# Reading a Nanobody Interface on a Transposase Domain, One Replacement at a Time

The target is the transposase IS204/IS1001/IS1096/IS1165 DDE domain-containing protein.

Target sequence: MKYREFVKWCNERACDGCWGMLEAMICIWVLEEVRKAPFWRREKVWREQYENDVVNQIVEPTNQKIKELCGMRNGGKR

Starting nanobody, numbered sequentially along the chain: QVQLVESGGGLVQAGGSLRLSCTASGYSFSSFIVAWYRQAPGKERELVAAISDEGRIDYADSVKGRFTISRDNTKNTVSLQMDSLKPEDTAVYYCNADDVSSGSRRGADFWGQGTQVTVSS

Folding the sequences together gives this model.
Amino acid sequence: MKYREFVKWCNERACDGCWGMLEAMICIWVLEEVRKAPFWRREKVWREQYENDVVNQIVEPTNQKIKELCGMRNGGKR
Amino acid sequence: QVQLVESGGGLVQAGGSLRLSCTASGYSFSSFIVAWYRQAPGKERELVAAISDEGRIDYADSVKGRFTISRDNTKNTVSLQMDSLKPEDTAVYYCNADDVSSGSRRGADFWGQGTQVTVSS
């Protein structure tokens, strides 16, 4: 997951509210920390320091919950 | 595999100019953040200049006012114009490109093989 994709994902979750308060606070803190780096280092800082933990612990679980809700709303099997 | 190709290096007298170019074979640069780094013998690699896909620019303090980075997406080229060259600018210069497009799964970033710049006094 690229840093710019993470920024976009965070904006979408802020708009739809589909994240917990703790997850939102962590994501906002991570965005602010990466932004301290020069623009040409941000993808590297994200990739090396944050990506694995944030994606595995927040992004993927959140996306799975969203997918399950969409599956329930679509109703039918087959 | 994507490989970056640097060109324009060489030997020049102090006060002279060189223009380095960086291209990717078969790959569009329009979605890349591109940076020039340099490494002198016995020193660590250091940033020289960077340009974003949106045209944001940064320079190392040691080259400000002497070097100019530019991007031409129609030629798929990023260039480094180096003016008022000093012996301290002698190094191997590397092009680095990091793809910021959505959904890209191609490695973190790409490096060229480097081009030698030698400034004699």

Every structure and every verdict on binding below comes from computational prediction; nothing here has been measured.

## R56K/D109Y

The starting nanobody is the first reference. What happens if Arg56 in CDR2 becomes lysine while Asp109 in CDR3 becomes tyrosine?

The variant is predicted to diminish binding, so the reference stays. In the reference, binder Arg56 lies against target Phe39, with its positive charge close to that of target Arg42, and Asp109 just grazes target Arg47. The variant has no reliable predicted placement, so its new contacts can't be read. Lysine keeps the positive charge near Arg42, while tyrosine gives up a negative charge near Arg47, which may hurt. The two effects can't be separated.

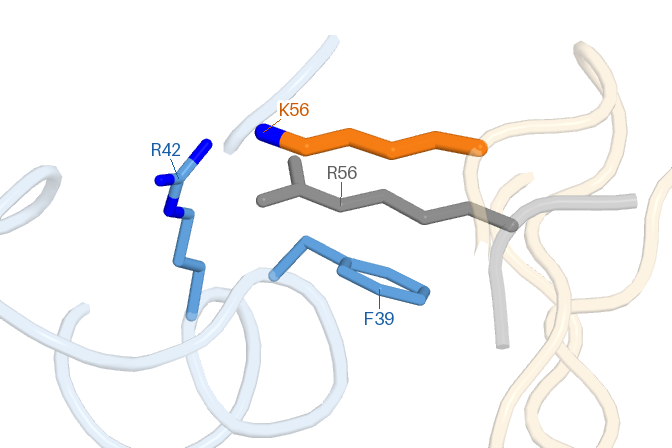
Close-up of R56K, with the old side chain in gray, the new one in orange and target residues Phe39 and Arg42 in blue. Here and below, any dashes link polar atoms that lie close in one sampled model; the discussion ignores those that don't recur across predictions.

## G107P

Gly107 sits in CDR3, and glycine is the most flexible residue there is. Can the loop accept proline, the most rigid, at this position?

By the score, this variant is inferior to the reference, which is kept. Neither the glycine nor the proline makes a lasting contact with the target, so the contacts don't explain the loss. A stiffer loop is one possible cause.

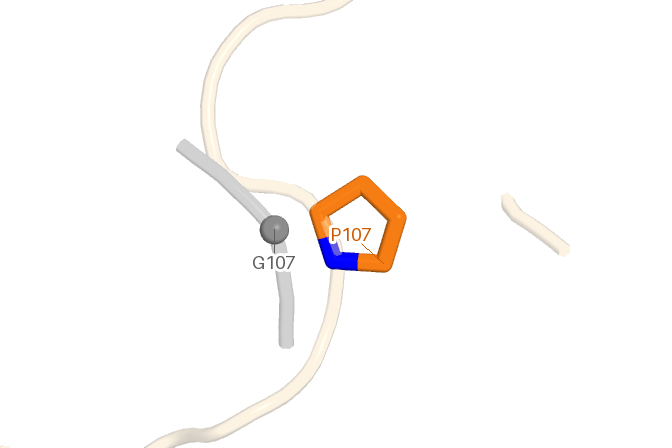
Close-up of G107P, where no target residue is close enough to be drawn.

## D109E

Asp109 in CDR3 returns, this time alone. Does a side chain with the same charge but one more carbon change anything?

Hardly: the variant is level with the reference by the score, and the reference is retained. The aspartate only skims target Arg47, whereas the glutamate is modelled in a salt bridge with target Lys44. Both target residues are positive, so a negative side chain plausibly suits either one. The new salt bridge still brings no predicted gain.

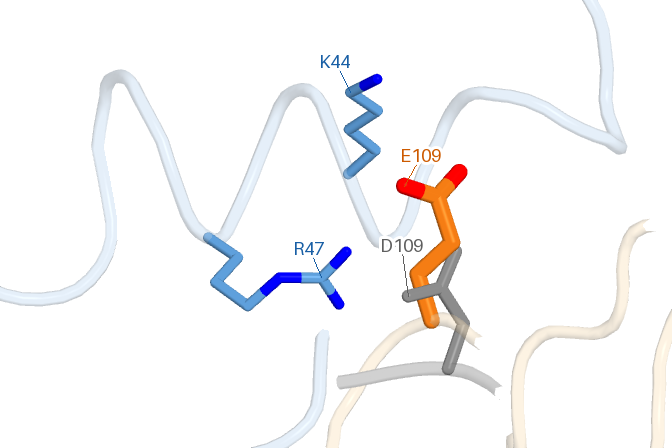
Close-up of D109E with target residues Lys44 and Arg47.

## D98S/G103P

Two CDR3 positions change together: Asp98 to serine and Gly103 to proline. Can the loop do without that charge and that flexibility?

This variant is expected to be a far weaker binder, and the reference doesn't change. Binder Asp98 forms a salt bridge with target Arg47, and the backbone of Gly103 hydrogen-bonds to target Glu5. With both replacements, the model no longer settles on a dependable pose. Serine has no charge to offer Arg47, which probably contributes, but the share owed to proline is unknown.

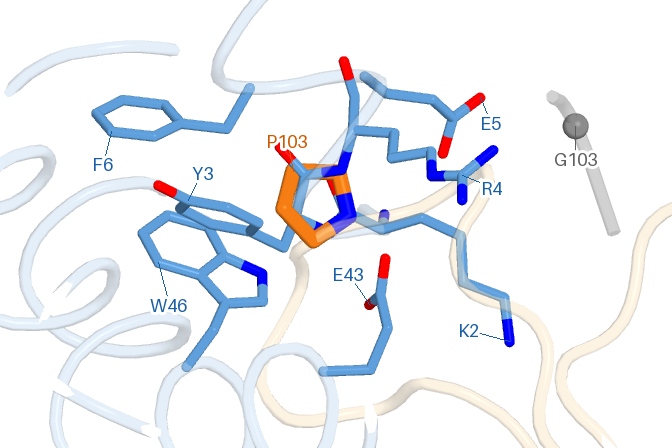
Close-up of G103P, laid onto the earlier design's pose, with nearby target residues including Arg4, Glu5 and Glu43.

## D58H

Asp58 is in CDR2. What if its negative charge gives way to the aromatic ring of histidine?

The replacement is predicted to boost binding, and D58H is carried forward as the new reference. The aspartate rests against target Phe39 alone; the histidine reaches both Phe39 and Trp40. Elsewhere, binder Tyr37 gains a hydrogen bond to Trp40. An aromatic ring is likely a better partner for two aromatic residues than a small charged group. As the only replacement here, D58H accounts for the gain.

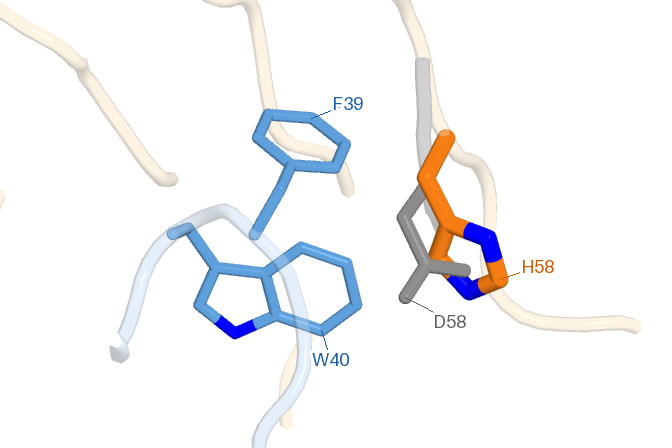
Close-up of D58H with target residues Phe39 and Trp40.

## I33V/S101G

Now Ile33 in CDR1 loses one carbon to become valine, and Ser101 in CDR3 is pared down to glycine. Do two small trims cost anything?

On the contrary, the variant is superior by the score and becomes the reference, keeping D58H. Valine still covers target Phe39 and Trp40, as isoleucine does, and position 101 makes only marginal contact with target Lys2 either way. Binder Asp98 now also lies against target Glu43. These modest shifts don't clearly explain the gain, and neither replacement can claim it alone.

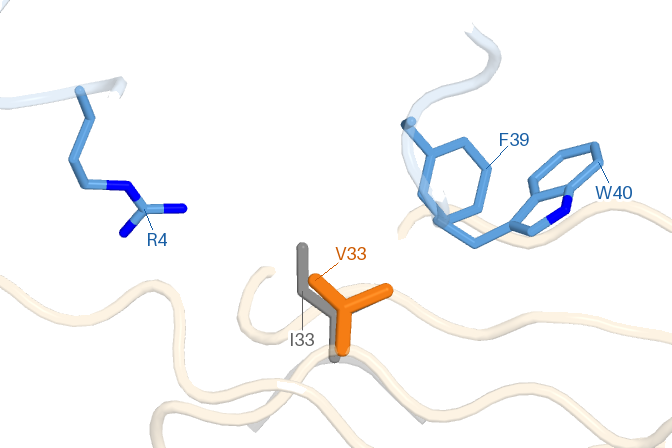
Close-up of I33V with target residues Arg4, Phe39 and Trp40.

## D109Q

Glutamine is polar, like aspartate, but carries no charge. Is polarity enough at position 109?

It isn't: this variant is predicted to diminish binding severely, and the reference holds. In the current reference, binder Asp109 forms salt bridges with target Lys44 and Arg47 and lies against Lys44. Glutamine merely brushes both. The backbone hydrogen bond from binder Gly107 to Arg47 also disappears, while the backbone of Arg105 gains one to target Lys2. Losing the negative charge beside two positive residues is the likely reason, and no second replacement clouds the result.

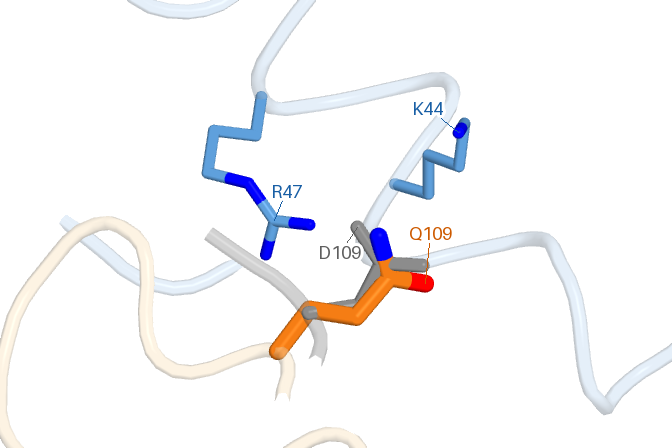
Close-up of D109Q with target residues Lys44 and Arg47.

## V33Y/G101W

The two trimmed positions are now filled with bulk: Val33 becomes tyrosine and Gly101 becomes tryptophan. Could larger aromatic side chains find more to hold?

The variant is expected to be a much weaker binder, so the reference remains. Valine sits against target Phe39 and Trp40, and Gly101 scarcely meets Lys2. With the large side chains, no trustworthy placement emerges. Both newcomers are far bulkier than what they replace, so crowding is a reasonable suspicion, though the pair doesn't show where.

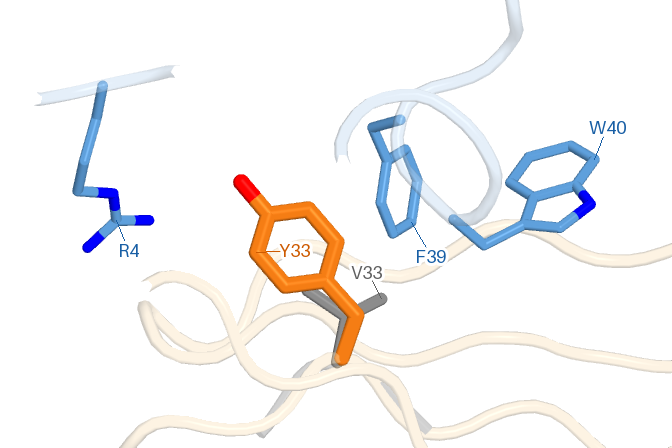
Close-up of V33Y, laid onto the earlier design's pose, with target residues Arg4, Phe39 and Trp40.

## G101E/G107K

Here two CDR3 glycines take on opposite charges, glutamate at 101 and lysine at 107. Does either charge find a use?

By the score the variant is inferior, and the reference is unchanged. Glu101 touches target Lys2 no more firmly than glycine does. Lys107 keeps the backbone hydrogen bond to target Arg47, but binder Asp98 loses its contact with target Glu43. A positive lysine beside a positive arginine may be unfavorable, yet the pairing leaves the cause open.

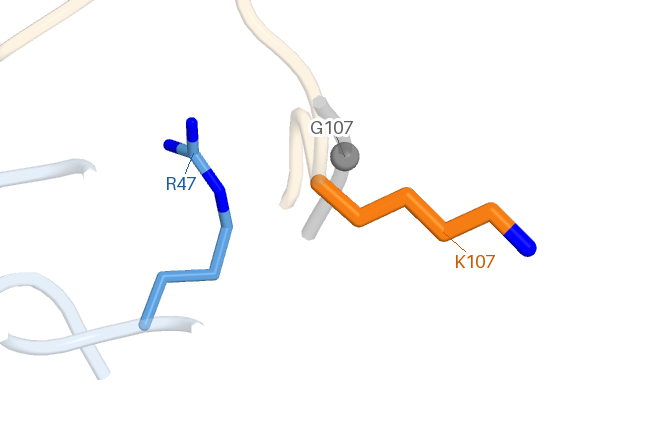
Close-up of G107K with target residue Arg47.

## D98E

Asp98 in CDR3 becomes glutamate, keeping its charge and gaining length. Is the charge all that matters?

Evidently not, since the variant is expected to be a far weaker binder; the reference stands. The salt bridge with target Arg47 survives, and the glutamate side chain even adds a hydrogen bond to the backbone of target Lys44. But its negative charge now sits close to that of target Glu43. Binder Ser102 also loses its contact with target Glu5, and Asp109 no longer lies against Lys44. The longer side chain probably fits poorly beside Glu43.

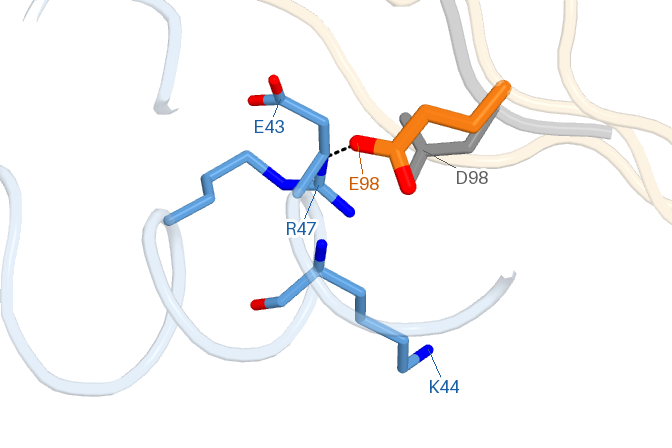
Close-up of D98E with target residues Glu43, Lys44 and Arg47.

## A35F/R56I

Ala35 in CDR1 becomes phenylalanine, and Arg56 in CDR2 becomes isoleucine. Does more greasy surface help?

This pair is predicted to diminish binding greatly, and the reference is kept. Ala35 sits against target Trp40, while Arg56 covers target Phe39 near the like-charged Arg42. The variant yields no pose worth reading in detail. Phenylalanine is much larger than alanine and may not fit, but this pair alone can't tell which replacement does the harm.

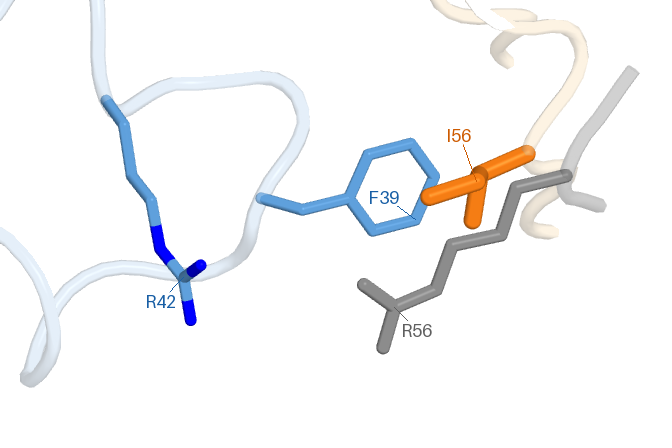
Close-up of R56I with target residues Phe39 and Arg42.

## R105M/D109N

Arg105 in CDR3 becomes methionine, and Asp109 becomes asparagine, its near twin in size. Does shape make up for charge?

The variant is inferior by a wide margin on the score, leaving the reference in place. Position 105 has no stable contact with the target before or after. Asn109 just reaches target Arg47, losing both salt bridges and the contact with Lys44, and the backbone hydrogen bond from Gly107 to Arg47 goes too. The missing charge at 109 is a likely cause, though R105M can't be cleared.

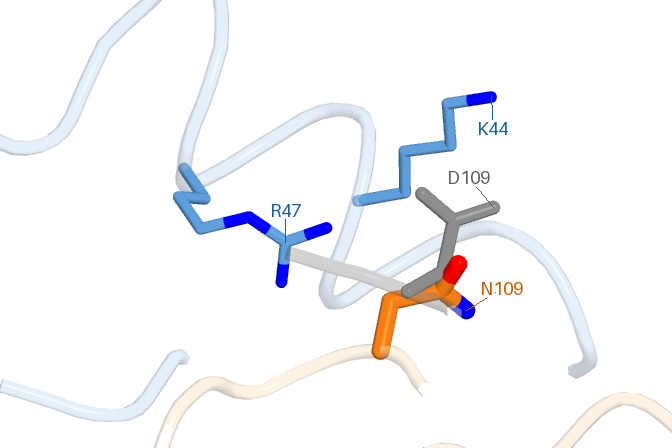
Close-up of D109N with target residues Lys44 and Arg47.

## R56N/G107N

Asparagine now enters twice, at Arg56 in CDR2 and Gly107 in CDR3. Can a short polar side chain serve at both?

The variant is expected to be a weaker binder, and the reference carries on. Asn56 only grazes target Phe39, where arginine covers it. Asn107 loses the backbone hydrogen bond to target Arg47 and has slight contact with Lys2 and Arg47. The shorter side chain at 56 probably offers Phe39 less surface, but the two losses arrive together.

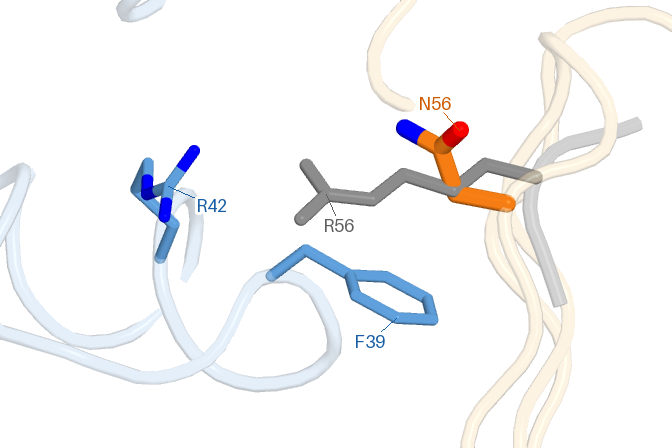
Close-up of R56N with target residues Phe39 and Arg42.

## R56I/A108E

Isoleucine returns at position 56, now with Ala108 in CDR3 changed to glutamate. Does a different partner alter the picture?

Predicted binding is about the same as the reference's, so the reference isn't replaced. Ile56 still covers target Phe39 and removes the like charge near Arg42. Glu108 touches target Arg47 as lightly as alanine does. A nonpolar side chain plausibly suits Phe39 as well as arginine does, although opposing effects within the pair could be hidden.

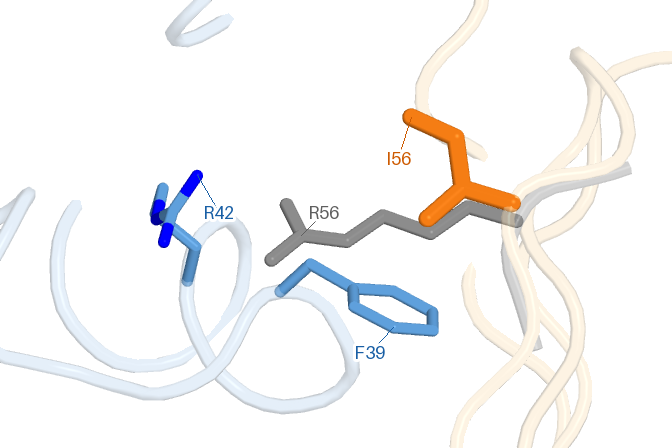
Close-up of R56I with target residues Phe39 and Arg42.

## S102N/D109T

Ser102 and Asp109, both in CDR3, become asparagine and threonine. Can two modest polar side chains stand in?

The variant is predicted to diminish binding sharply, and the reference persists. Ser102 lies against target Glu5, while Asp109 holds target Lys44 and Arg47 through salt bridges. The variant's pose is too uncertain to interpret. Threonine can't supply the lost charge, a probable part of the problem; the effect of S102N stays unresolved.

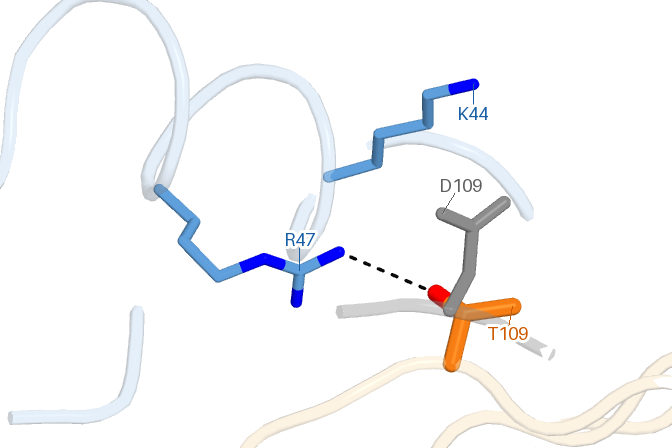
Close-up of D109T with target residues Lys44 and Arg47.

## A50W/D99Q

Ala50 in CDR2 becomes tryptophan, and Asp99 in CDR3 becomes glutamine. Is there room for a large ring at the center of the binding surface?

The variant is expected to be a far weaker binder, so the reference is final. Ala50 sits against target Phe39 and Trp40, and the backbone of Asp99 hydrogen-bonds to target Lys2. No firm placement is predicted after the change. Tryptophan's bulk is a likely obstacle, but D99Q may contribute.

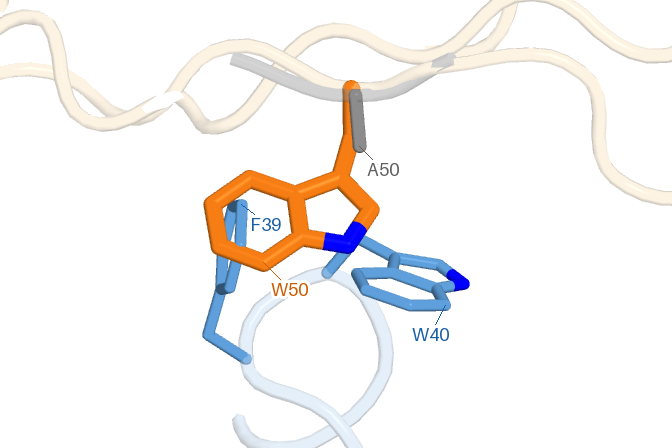
Close-up of A50W, laid onto the earlier design's pose, with target residues Phe39 and Trp40.

## The design that remains

The best design carries D58H/I33V/S101G and is predicted to bind far better than the starting nanobody.

Final sequence: QVQLVESGGGLVQAGGSLRLSCTASGYSFSSFVVAWYRQAPGKERELVAAISDEGRIHYADSVKGRFTISRDNTKNTVSLQMDSLKPEDTAVYYCNADDVGSGSRRGADFWGQGTQVTVSS

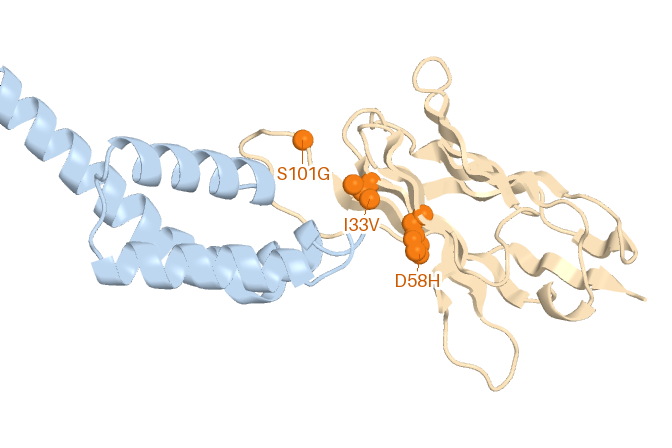
The whole final complex, with the target in pale blue, the binder in pale orange and the side chains that differ from the start as orange spheres.

## What this target wants from a binder

The predictions favor a binder that treats this surface as two neighborhoods. The first is aromatic, built on target Phe39 and Trp40. Binder positions 33, 35, 50 and 58 meet it, with Leu47 and Ser52 adding contacts. Histidine is favored over aspartate at 58, the clearest gain because it was tested alone. Small side chains serve at 33, 35 and 50; every variant placing a large aromatic residue at one of them fares far worse, though always alongside a second replacement. Position 56 needs enough side chain to cover Phe39: arginine and isoleucine both appear workable, while asparagine covers less.

The second neighborhood is charged. Target Lys44 and Arg47 favor a negative side chain at 109. Glutamine alone is heavily penalized there, and the variants with tyrosine, asparagine or threonine also lose ground. Glutamate matches aspartate in the starting design but is untested in the final one. At 98, charge isn't enough: aspartate pairs with Arg47, while the longer glutamate comes too close to target Glu43. Asp53, never varied, forms a salt bridge with target Arg4.

The CDR3 backbone matters too, with hydrogen bonds from Asp99, Gly103 and Gly107 to target Lys2, Glu5 and Arg47. Glycine is the safest choice at 107, where proline alone is unfavorable and lysine and asparagine do worse in pairs. Above all, the predictions advise against bulk beside Phe39 and Trp40, and against giving up the negative charge that faces Lys44 and Arg47.